# Notebook: nanobody mutants against the acyl carrier protein of Diaphorina citri

The target was the acyl carrier protein of Diaphorina citri, possibly one domain of it. Proteins of this family carry growing fatty acid chains on a conserved serine.

Target sequence: ADEAPPGKPTFNEVTQRVLKVVKAYDKVTADKLTTESHFINDLGLDSLDHVEVIMAMEDEFGFEIPDRDAEKLLHVKDVIRYIADREDVYE

The binder was a nanobody of 122 residues, numbered sequentially along the chain.

Starting nanobody: QVQLQESGGGLVQAGGSLRLSCAVSGSISNIRVMDWYRQAPGKQRELVASLFSAGVTYYADSVKGRFTITRDNAKNTVYLQMNSLKPEDTAVYYCHAIKLLRGPRPAIYQYWGQGTQVTVSS

Computed backbone of the complex, before any changes:
């Protein structure tokens, strides 16, 4: 369920915040965006765009994503799972 | 403050192979990504392959299985091995780097090479 300890986001809240950040990126067309979307293959982003989207995620959630972790986050769902794991939030 | 120099382009018959090199010099610390882009006449520049600093790679669907990006850290050189070349691979190929600085004033820097022509004849 979506019930979470006080002060923690729910998994659905993490999902919606990640989608919000991706939607806000200038090049992203909202009607092509799903949690399954690949940043480059499906959303038409390049490597610079990917770096910028990951930095925007850091700003949204308030923590740094080390480079070695960031480069593995190529689908929207990878970002969601990374953040959920960091926050000890489960599906 | 990062210089990129491509080499290895040329004319090749369809089905052939080429290896492009990108020599990297200057202030090379903190490079996050090395990329190859290409631009054919009348088309937009497109990302072909990426090599991230910890070794993760990306390939465009049009080249996956035929092209391989690698690096030689001792030579500060990134390679694009291109096999089974097709006329549609004809383009100017560009080496590209992203440097990411973190800290109180984070910054992203991009660097481009001058390009090397690859022509694949049918």
């Amino acid at each position: 369920a979506d019930e979470a300890p006080p002060g923690k986001p729910t998994f659905n809240e993490v999902t919606q915040r990640v989608l919000k950040v991706v939607k806000a990126y200038d090049k992203v067309t909202a009607d092509k965006l799903t949690t399954e979307s690949h940043f480059i293959n499906d959303l038409g982003l390049d490597s610079l765009d990917h770096v910028e989207v990951i930095m925007a995620m850091e700003d949204e959630f308030g923590f740094e994503i080390p480079d070695r972790d960031a480069e593995k986050l190529l689908h929207v769902k990878d970002v969601i799972r990374y953040i959920a794991d960091r926050e000890d939030v489960y599906e | 403050q990062v210089q990129l120099q491509e080499s290895g382009g040329g004319l090749v018959q369809a089905g052939g192979s080429l290896r492009l090199s990108c020599a990297v010099s200057g202030s090379i610390s903190n490079i996050r990504v090395m990329d190859w882009y290409r631009q054919a006449p009348g088309k937009q520049r497109e990302l072909v392959a990426s090599l991230f600093s910890a070794g993760v790679t990306y390939y465009a669907d049009s080249v996956k299985g035929r092209f391989t990006i690698t690096r030689d850290n001792a030579k500060n050189t990134v390679y694009l091995q291109m096999n089974s070349l097709k006329p549609e691979d004809t383009a100017v190929y560009y080496c590209h780097a992203i440097k990411l600085l973190r800290g109180p004033r984070p910054a992203i820097y991009q660097y481009w090479g001058q390009g090397t022509q690859v022509t694949v004849s049918s």

Nothing here was measured: the structures were modelled, and the effect of each mutation was inferred from how a structure prediction model rated the interface.

In the starting model, all three CDRs touched the target. In CDR1, Arg32 formed a salt bridge with the target's Asp67, Val33 packed against Ser47, and Asp35 hydrogen-bonded to Ser47. In CDR2, Phe52 lay on Glu71, the backbones of Ala54 and Val56 hydrogen-bonded to Glu71, and Tyr58 packed on His38 and Ile40 while hydrogen-bonding to Asn41. In CDR3, Ile98 sat on Ser47 and Leu48, Leu100 and Ile108 on Val51 and Met55, and Arg102 bridged Glu58 and Asp67. This design was the first reference.

## 1. Val33Asp

Val33, in CDR1, packed its small apolar side chain against the target's Ser47. The mutation put a negative charge there.

The mutant underperformed the reference in silico, so the reference stayed. Asp33 made only slight contact with Ser47. Tyr37 gained hydrogen bonds to Ser47 and the backbone of Ser53 gained one to Glu71, but these did not compensate. The spot probably suits an apolar side chain better than a charged one.

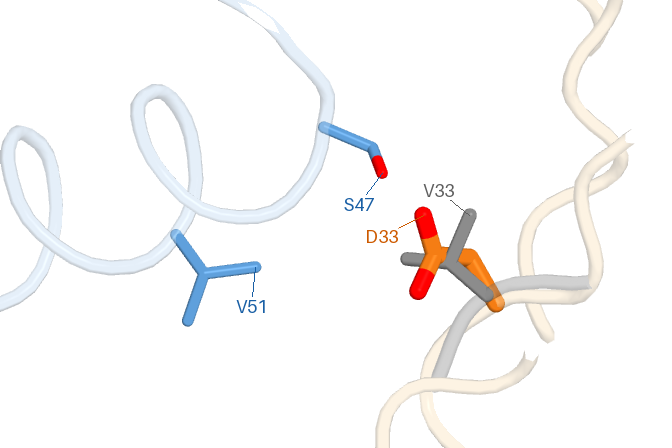
Close-up of Val33Asp with the target's Ser47 and Val51; the old side chain is gray, the new one orange and the target's residues blue. Here and below, any dashes link polar atoms that lie close in one sampled model; the text goes by what most predictions agree on, which may be fewer bonds.

## 2. Arg32Asn, Asp35Gly, Phe52Leu, Pro106Tyr

Arg32 held the salt bridge to Asp67, Asp35 the hydrogen bond to Ser47, and Phe52 the packing on Glu71. Pro106, in CDR3, only grazed Met55. All four changed together.

This mutant was a far poorer predicted binder, and the reference was kept. The model no longer placed the nanobody with confidence, so no new contacts could be read. The loss of Arg32's charge opposite Asp67 may have contributed, but the four mutations cannot be separated.

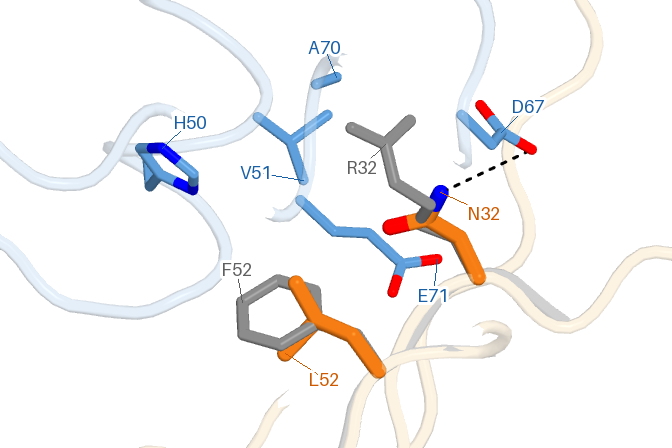
Close-up of Arg32Asn and Phe52Leu with the target's His50, Val51, Asp67, Ala70 and Glu71.

## 3. Arg32Lys, Val33Thr, Phe52Ser, Leu100Asn

Here Arg32 became lysine, which keeps the positive charge facing Asp67. Val33 and Phe52, which packed on Ser47 and Glu71, became small polar residues, and Leu100, packed on Val51 and Met55, became asparagine.

In silico the mutant underperformed by a wide margin, leaving the reference unchanged. Its binding pose was too uncertain to interpret. One plausible factor is Asn100, a polar side chain set against apolar Val51 and Met55, though nothing isolates it.

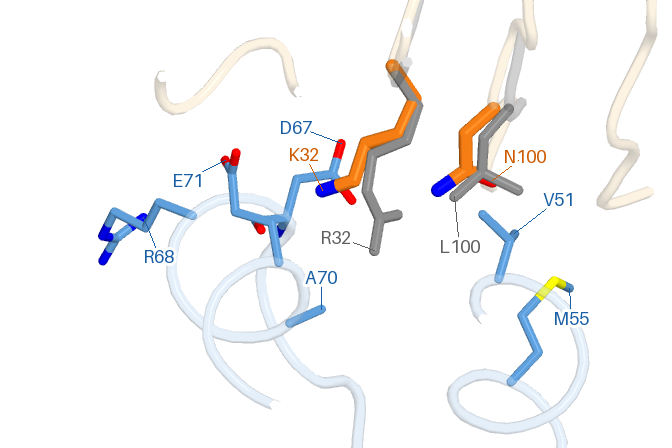
Close-up of Arg32Lys and Leu100Asn, laid onto the earlier design's pose, with the target's Val51, Met55, Asp67, Arg68, Ala70 and Glu71.

## 4. Gly55Lys, Val56Tyr, Tyr58Phe, Ile98Leu

Three of these mutations fell in CDR2. Gly55 lightly brushed Glu71, Val56 packed on Glu71 and held it through a backbone hydrogen bond, and Tyr58 contacted His38, Ile40 and Asn41. In CDR3, Ile98 packed on Ser47 and Leu48.

The result was a much poorer predicted binder, and the reference stood. No reliable pose came back. Phe58 lacks the hydroxyl with which tyrosine could hydrogen-bond to Asn41, which may be part of the cause; the other three mutations remain equally open to suspicion.

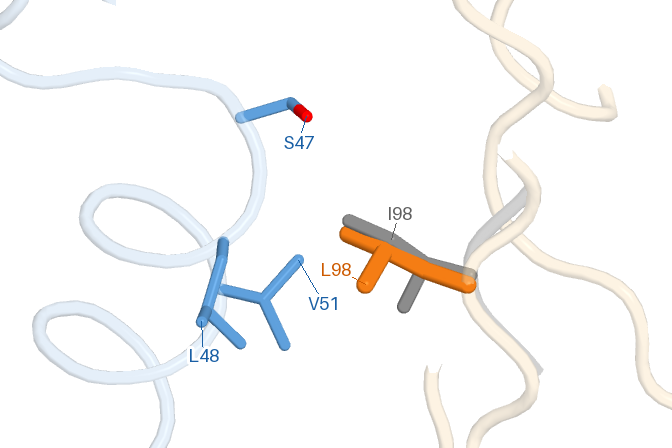
Close-up of Ile98Leu with the target's Ser47, Leu48 and Val51.

## 5. Pro106Arg

Pro106 sat in CDR3 at the edge of Met55, with little contact. Arginine brought a long, positively charged side chain.

The mutant outperformed the reference in silico and became the new reference. Arg106 packed on Met55 and formed a salt bridge with Asp59, while Ile108 also came to rest on Leu48. The likely reason is charge: the target is acidic here, with Glu58 beside Asp59.

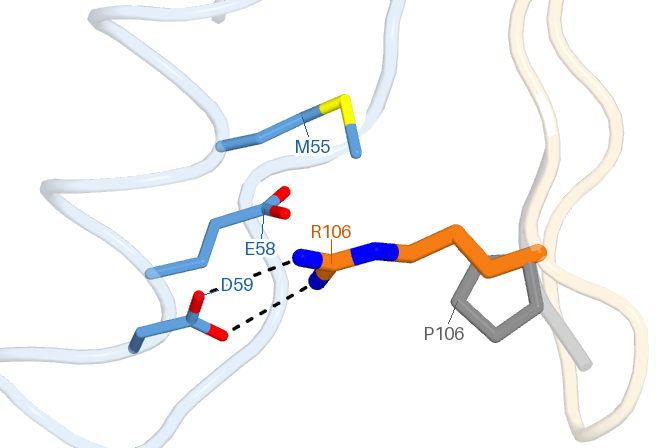
Close-up of Pro106Arg with the target's Met55, Glu58 and Asp59.

## 6. Asp35Asn, Ala54Lys, Gly103His, Ile108Lys

In the reference carrying Arg106, Asp35 hydrogen-bonded to Ser47, Ala54 packed on Arg68 with a backbone hydrogen bond to Glu71, Gly103 skimmed Glu64, and Ile108 packed on Leu48 and Met55.

With all four replaced, the mutant was a far poorer predicted binder and was not carried forward. The model gave no dependable placement. Lys108 would set a charge against apolar Leu48 and Met55, a likely but unproven contributor.

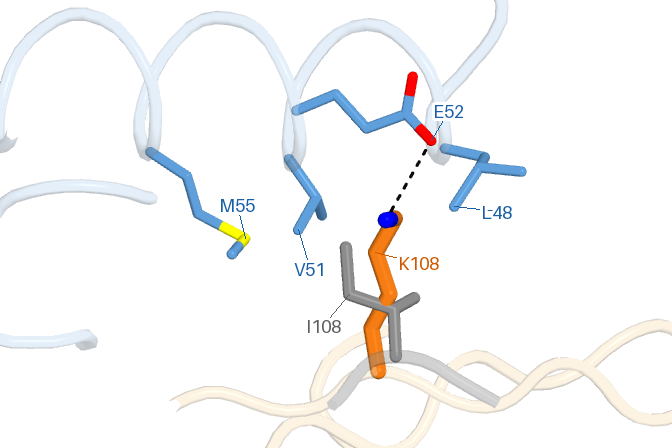
Close-up of Ile108Lys with the target's Leu48, Val51, Glu52 and Met55.

## 7. Ser53Ile

Ser53, in CDR2, made marginal contact with Asp67 and Glu71. Isoleucine was larger and apolar.

The mutant scored level with the reference, which was retained. Ile53 packed on Asp67, and the backbone of Gly55 gained a hydrogen bond to Glu71. Apolar surface against a charged aspartate probably offers little, which would fit the lack of change.

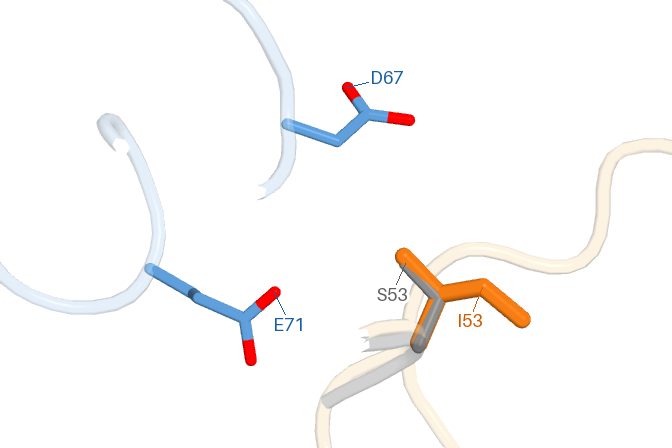
Close-up of Ser53Ile with the target's Asp67 and Glu71.

## 8. Val33Ile, Phe52Trp, Val56Gly, Leu100Tyr

Val33 now had only faint contact with Ser47. Phe52 packed on Glu71, Val56 both packed on Glu71 and hydrogen-bonded to it through its backbone, and Leu100 packed on Met55. The mutations enlarged three side chains and removed the one at position 56.

Together they gave a better predicted binder, which became the reference. Ile33 packed on Val51, Trp52 covered Ala70 as well as Glu71, and Tyr100 packed on Val51 and hydrogen-bonded to Asp67. Gly56 kept its backbone hydrogen bond, although Ala54 lost its own. The larger aromatic surfaces at 52 and 100 plausibly helped, but no single mutation can be credited.

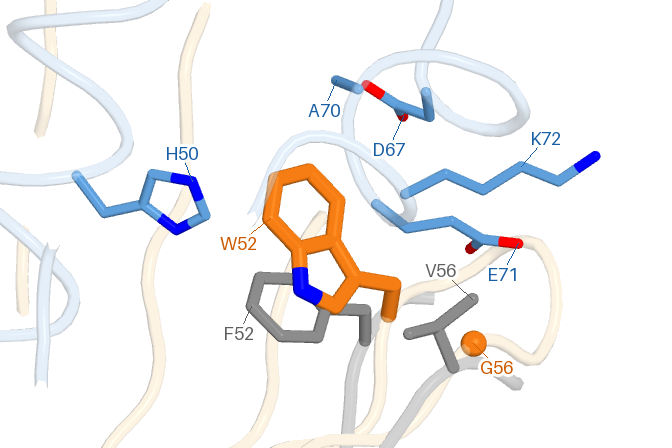
Close-up of Phe52Trp and Val56Gly with the target's His50, Asp67, Ala70, Glu71 and Lys72.

## 9. Gln110Tyr

Gln110, late in CDR3, lightly touched Leu48. Tyrosine offered an aromatic ring in its place.

Predicted binding was essentially unchanged, and the reference stayed. Tyr110 packed on Leu48, and Tyr100 added packing on Met55 and Asp67, while Ser53 lost its hydrogen bond to Asp67. That loss may have offset the added packing.

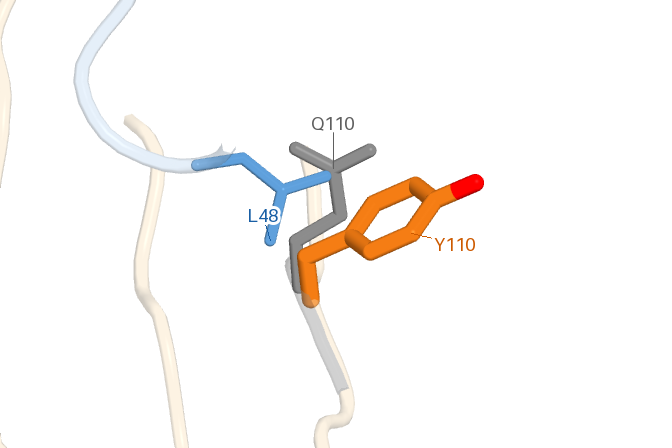
Close-up of Gln110Tyr with the target's Leu48.

## 10. Gly55Tyr

Gly55, in CDR2, came just within reach of Glu71. The mutation gave this position a bulky aromatic side chain.

The mutant underperformed the reference severely in silico and was dropped. Tyr55 still made only marginal contact with Glu71, while Trp52 gained packing on His50 and Tyr100 on Met55. These contacts do not explain so large a fall; perhaps the loop tolerates bulk poorly where glycine had been.

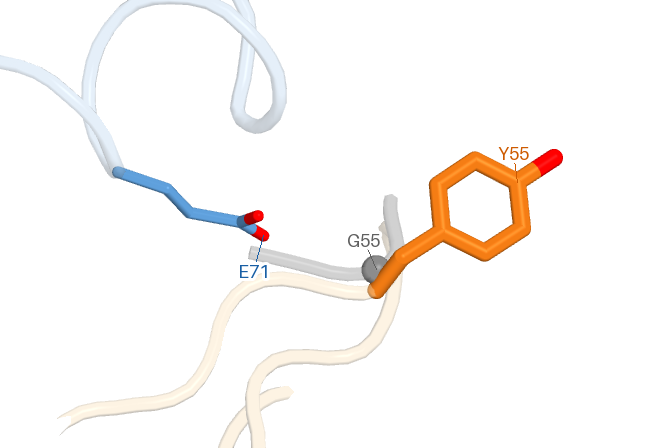
Close-up of Gly55Tyr with the target's Glu71.

## 11. Asp35Asn, Arg102His

Asp35 hydrogen-bonded to Ser47. Arg102, in CDR3, had salt bridges to Glu58 and Asp67, packing on Glu64 and a hydrogen bond to the backbone of Ile65.

No real difference from the reference was predicted, and the reference was kept. Asn35 preserved the hydrogen bond to Ser47. His102 retained only the packing on Glu64, so Arg102's salt bridges probably contributed little overall, unless Asn35 masked a cost.

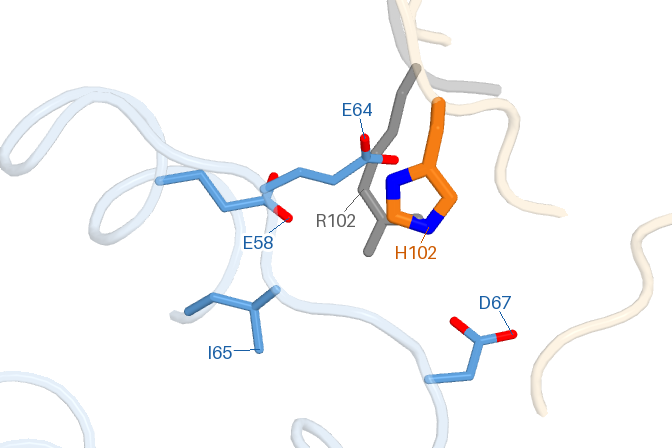
Close-up of Arg102His with the target's Glu58, Glu64, Ile65 and Asp67.

## 12. Trp52Lys, Ala54Asp, Leu101Val, Arg102Tyr

Trp52 packed on Ala70 and Glu71, Ala54 on Arg68, and Arg102 held its cluster of polar contacts. Leu101 had no steady contact with the target.

This was a far poorer predicted binder, and the reference remained. The pose could not be trusted. Losing Trp52's broad aromatic surface is a reasonable suspect, since His102 had already shed the salt bridges at little cost, but the combination leaves this unsettled.

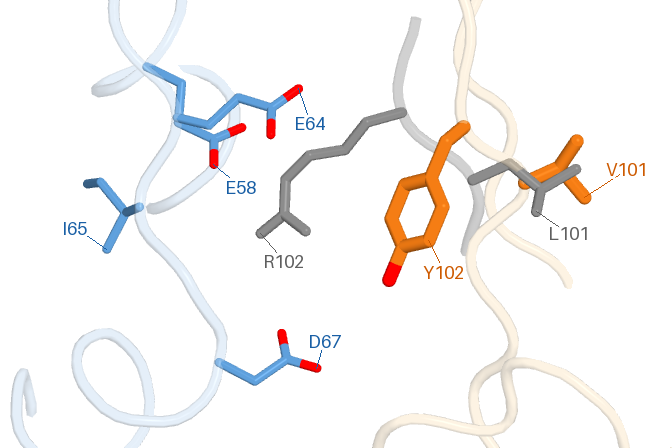
Close-up of Arg102Tyr and Leu101Val, laid onto the earlier design's pose, with the target's Glu58, Glu64, Ile65 and Asp67.

## 13. Ala54Asn, Ile108Met

Ala54 packed on Arg68, and Ile108 on Leu48, Glu52 and Met55. The pair introduced a polar side chain in CDR2 and a longer, more flexible one in CDR3.

The mutant fell far below the reference in silico, and the reference stood. Yet Asn54 still packed on Arg68, and Met108 kept its neighbors and added Val51. Only Ser53's hydrogen bond to Asp67 disappeared, too little to account clearly for the drop.

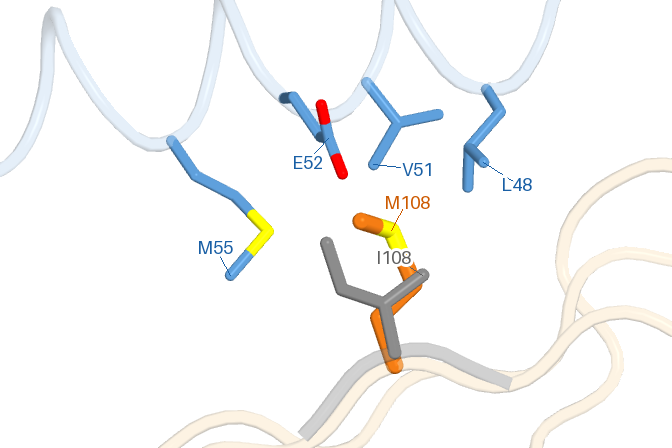
Close-up of Ile108Met with the target's Leu48, Val51, Glu52 and Met55.

## 14. Ile98Val

Ile98, in CDR3, packed on Ser47 and Leu48. Valine is apolar too, but slightly smaller.

The change made a far poorer predicted binder, and isoleucine stayed in the reference. Val98 packed on Leu48 and Val51 but left Ser47. Nearby, Tyr37 lost its packing on Asp46 and its hydrogen bond to the backbone of Ser47, and Leu47 lost Ile40. The smaller side chain probably filled this site less well.

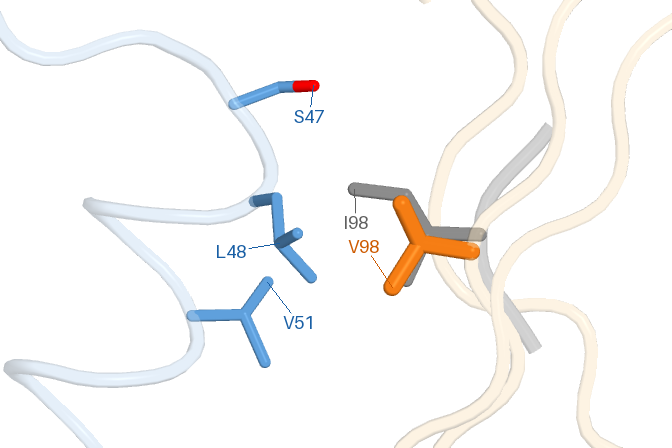
Close-up of Ile98Val with the target's Ser47, Leu48 and Val51.

## 15. Trp52Ile, Ser53Thr, Tyr58Ser, Ile98Val

Trp52 packed on Ala70 and Glu71, Ser53 hydrogen-bonded to Asp67, Tyr58 contacted His38, Ile40 and Asn41, and Ile98 packed on Ser47 and Leu48.

The mutant was much the poorer predicted binder and was discarded. No pose was firm enough to describe. Val98 alone had already been costly, so it probably contributed again; the shares of the other three are unknown.

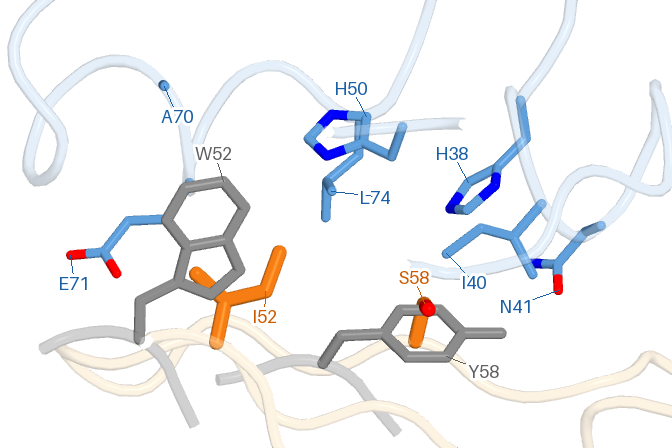
Close-up of Trp52Ile and Tyr58Ser with the target's His38, Ile40, Asn41, His50, Ala70, Glu71 and Leu74.

## 16. Ala54Arg, Ile98Thr

Ala54 rested on Arg68, and Ile98 on Ser47 and Leu48. One mutation added a long positive side chain, the other a smaller, more polar one.

In silico the pair underperformed the reference heavily, and neither was kept. The placement was again unreliable. Arg54 may have been repelled by the target's Arg68, though Thr98 could equally be to blame.

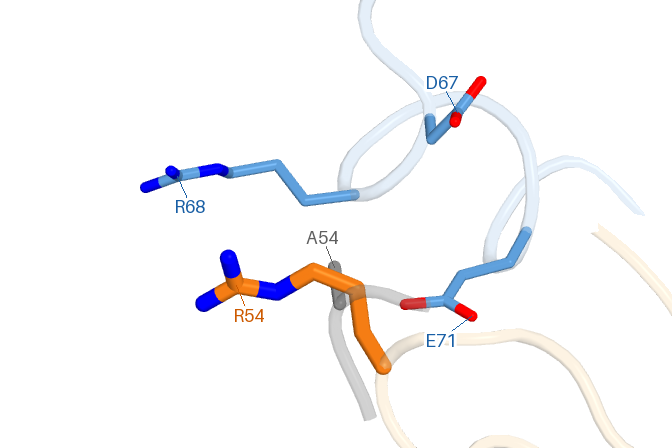
Close-up of Ala54Arg with the target's Asp67, Arg68 and Glu71.

## 17. Arg102Lys, Ala107Thr

Arg102 bridged Glu58 and Asp67, packed on Glu64 and hydrogen-bonded to the backbone of Ile65. Ala107 had no steady contact with the target.

The mutant outperformed the reference in silico and replaced it. Lys102 only skimmed Glu64 and Asp67, and Thr107 still touched nothing steadily, while Tyr100 gained packing on Met55 and Gln110 on Leu48. Those gains may have helped, but the direct contacts do not explain the improvement or show which mutation mattered.

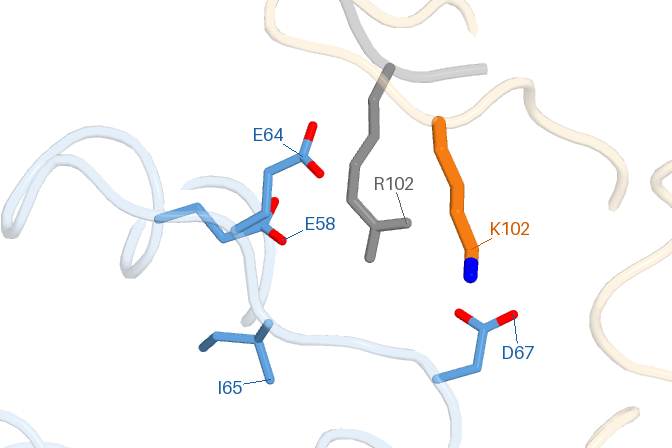
Close-up of Arg102Lys with the target's Glu58, Glu64, Ile65 and Asp67.

## 18. Asp35Asn, Ser50Gly, Ile98Arg, Gly103Asp

Asp35 hydrogen-bonded to Ser47, Ser50 barely reached Ser47, Ile98 packed on Ser47 and Leu48, and the backbone of Gly103 hydrogen-bonded to Glu64.

This mutant was a far poorer predicted binder, and the reference was unchanged. The model could not settle on a pose. Arg98 would bring charge to a site that had favored isoleucine, a likely contributor among four.

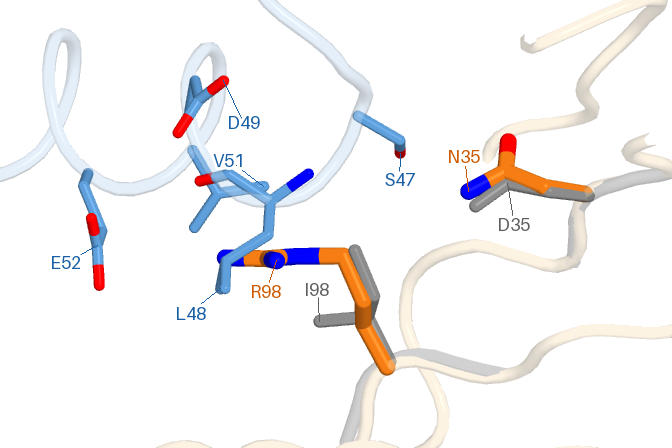
Close-up of Ile98Arg and Asp35Asn, laid onto the earlier design's pose, with the target's Ser47, Leu48, Asp49, Val51 and Glu52.

## The best design and what this target wants

The best design was the Arg102Lys, Ala107Thr mutant, which also carried Val33Ile, Phe52Trp, Val56Gly, Leu100Tyr and Pro106Arg. It was predicted to bind far better than the starting nanobody, with a confidently modelled interface.

Final sequence: QVQLQESGGGLVQAGGSLRLSCAVSGSISNIRIMDWYRQAPGKQRELVASLWSAGGTYYADSVKGRFTITRDNAKNTVYLQMNSLKPEDTAVYYCHAIKYLKGPRRTIYQYWGQGTQVTVSS

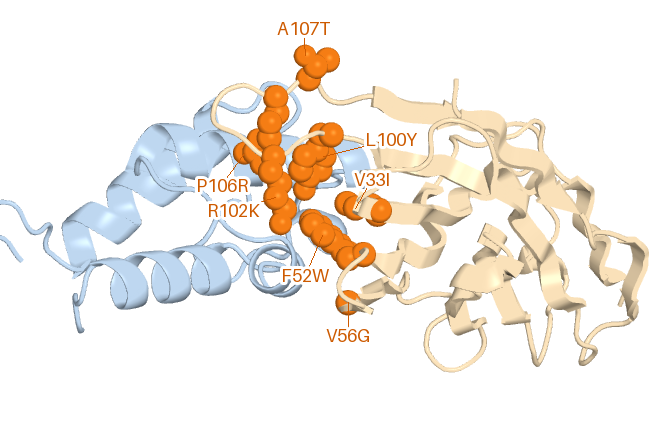
The whole final complex, with the target in pale blue, the binder in pale orange and the side chains that differ from the start as orange spheres.

The predictions favored an apolar center with charged and polar contacts around it. Position 98 was the most exacting: isoleucine suited Ser47 and Leu48, and even valine alone was costly. Ile108 belonged to the same apolar patch, with Leu48 and Met55, though its replacements were tried only in combinations. Position 33 favored an apolar side chain over aspartate.

Large aromatics at 52 and 100 came in with an improved group: Trp52 covered Ala70 and Glu71, while Tyr100 combined packing on Val51 and Met55 with a hydrogen bond to Asp67. Arg106 had the clearest individual support, its positive charge meeting acidic Glu58 or Asp59. Arg32 opposite Asp67 and Tyr58 near Asn41 are worth keeping, although only grouped mutations tested them.

In CDR2, the predictions favored glycine at 55 over tyrosine, and glycine at 56 was compatible with the backbone hydrogen bond to Glu71. Ala54 is best left small, since every replacement failed, always in company. Positions 53 and 110 were tolerant of the single changes tried, and 35 accepted asparagine in one pair. Position 102 did not need arginine. The main things to avoid are charge in the apolar patch and bulk at Gly55.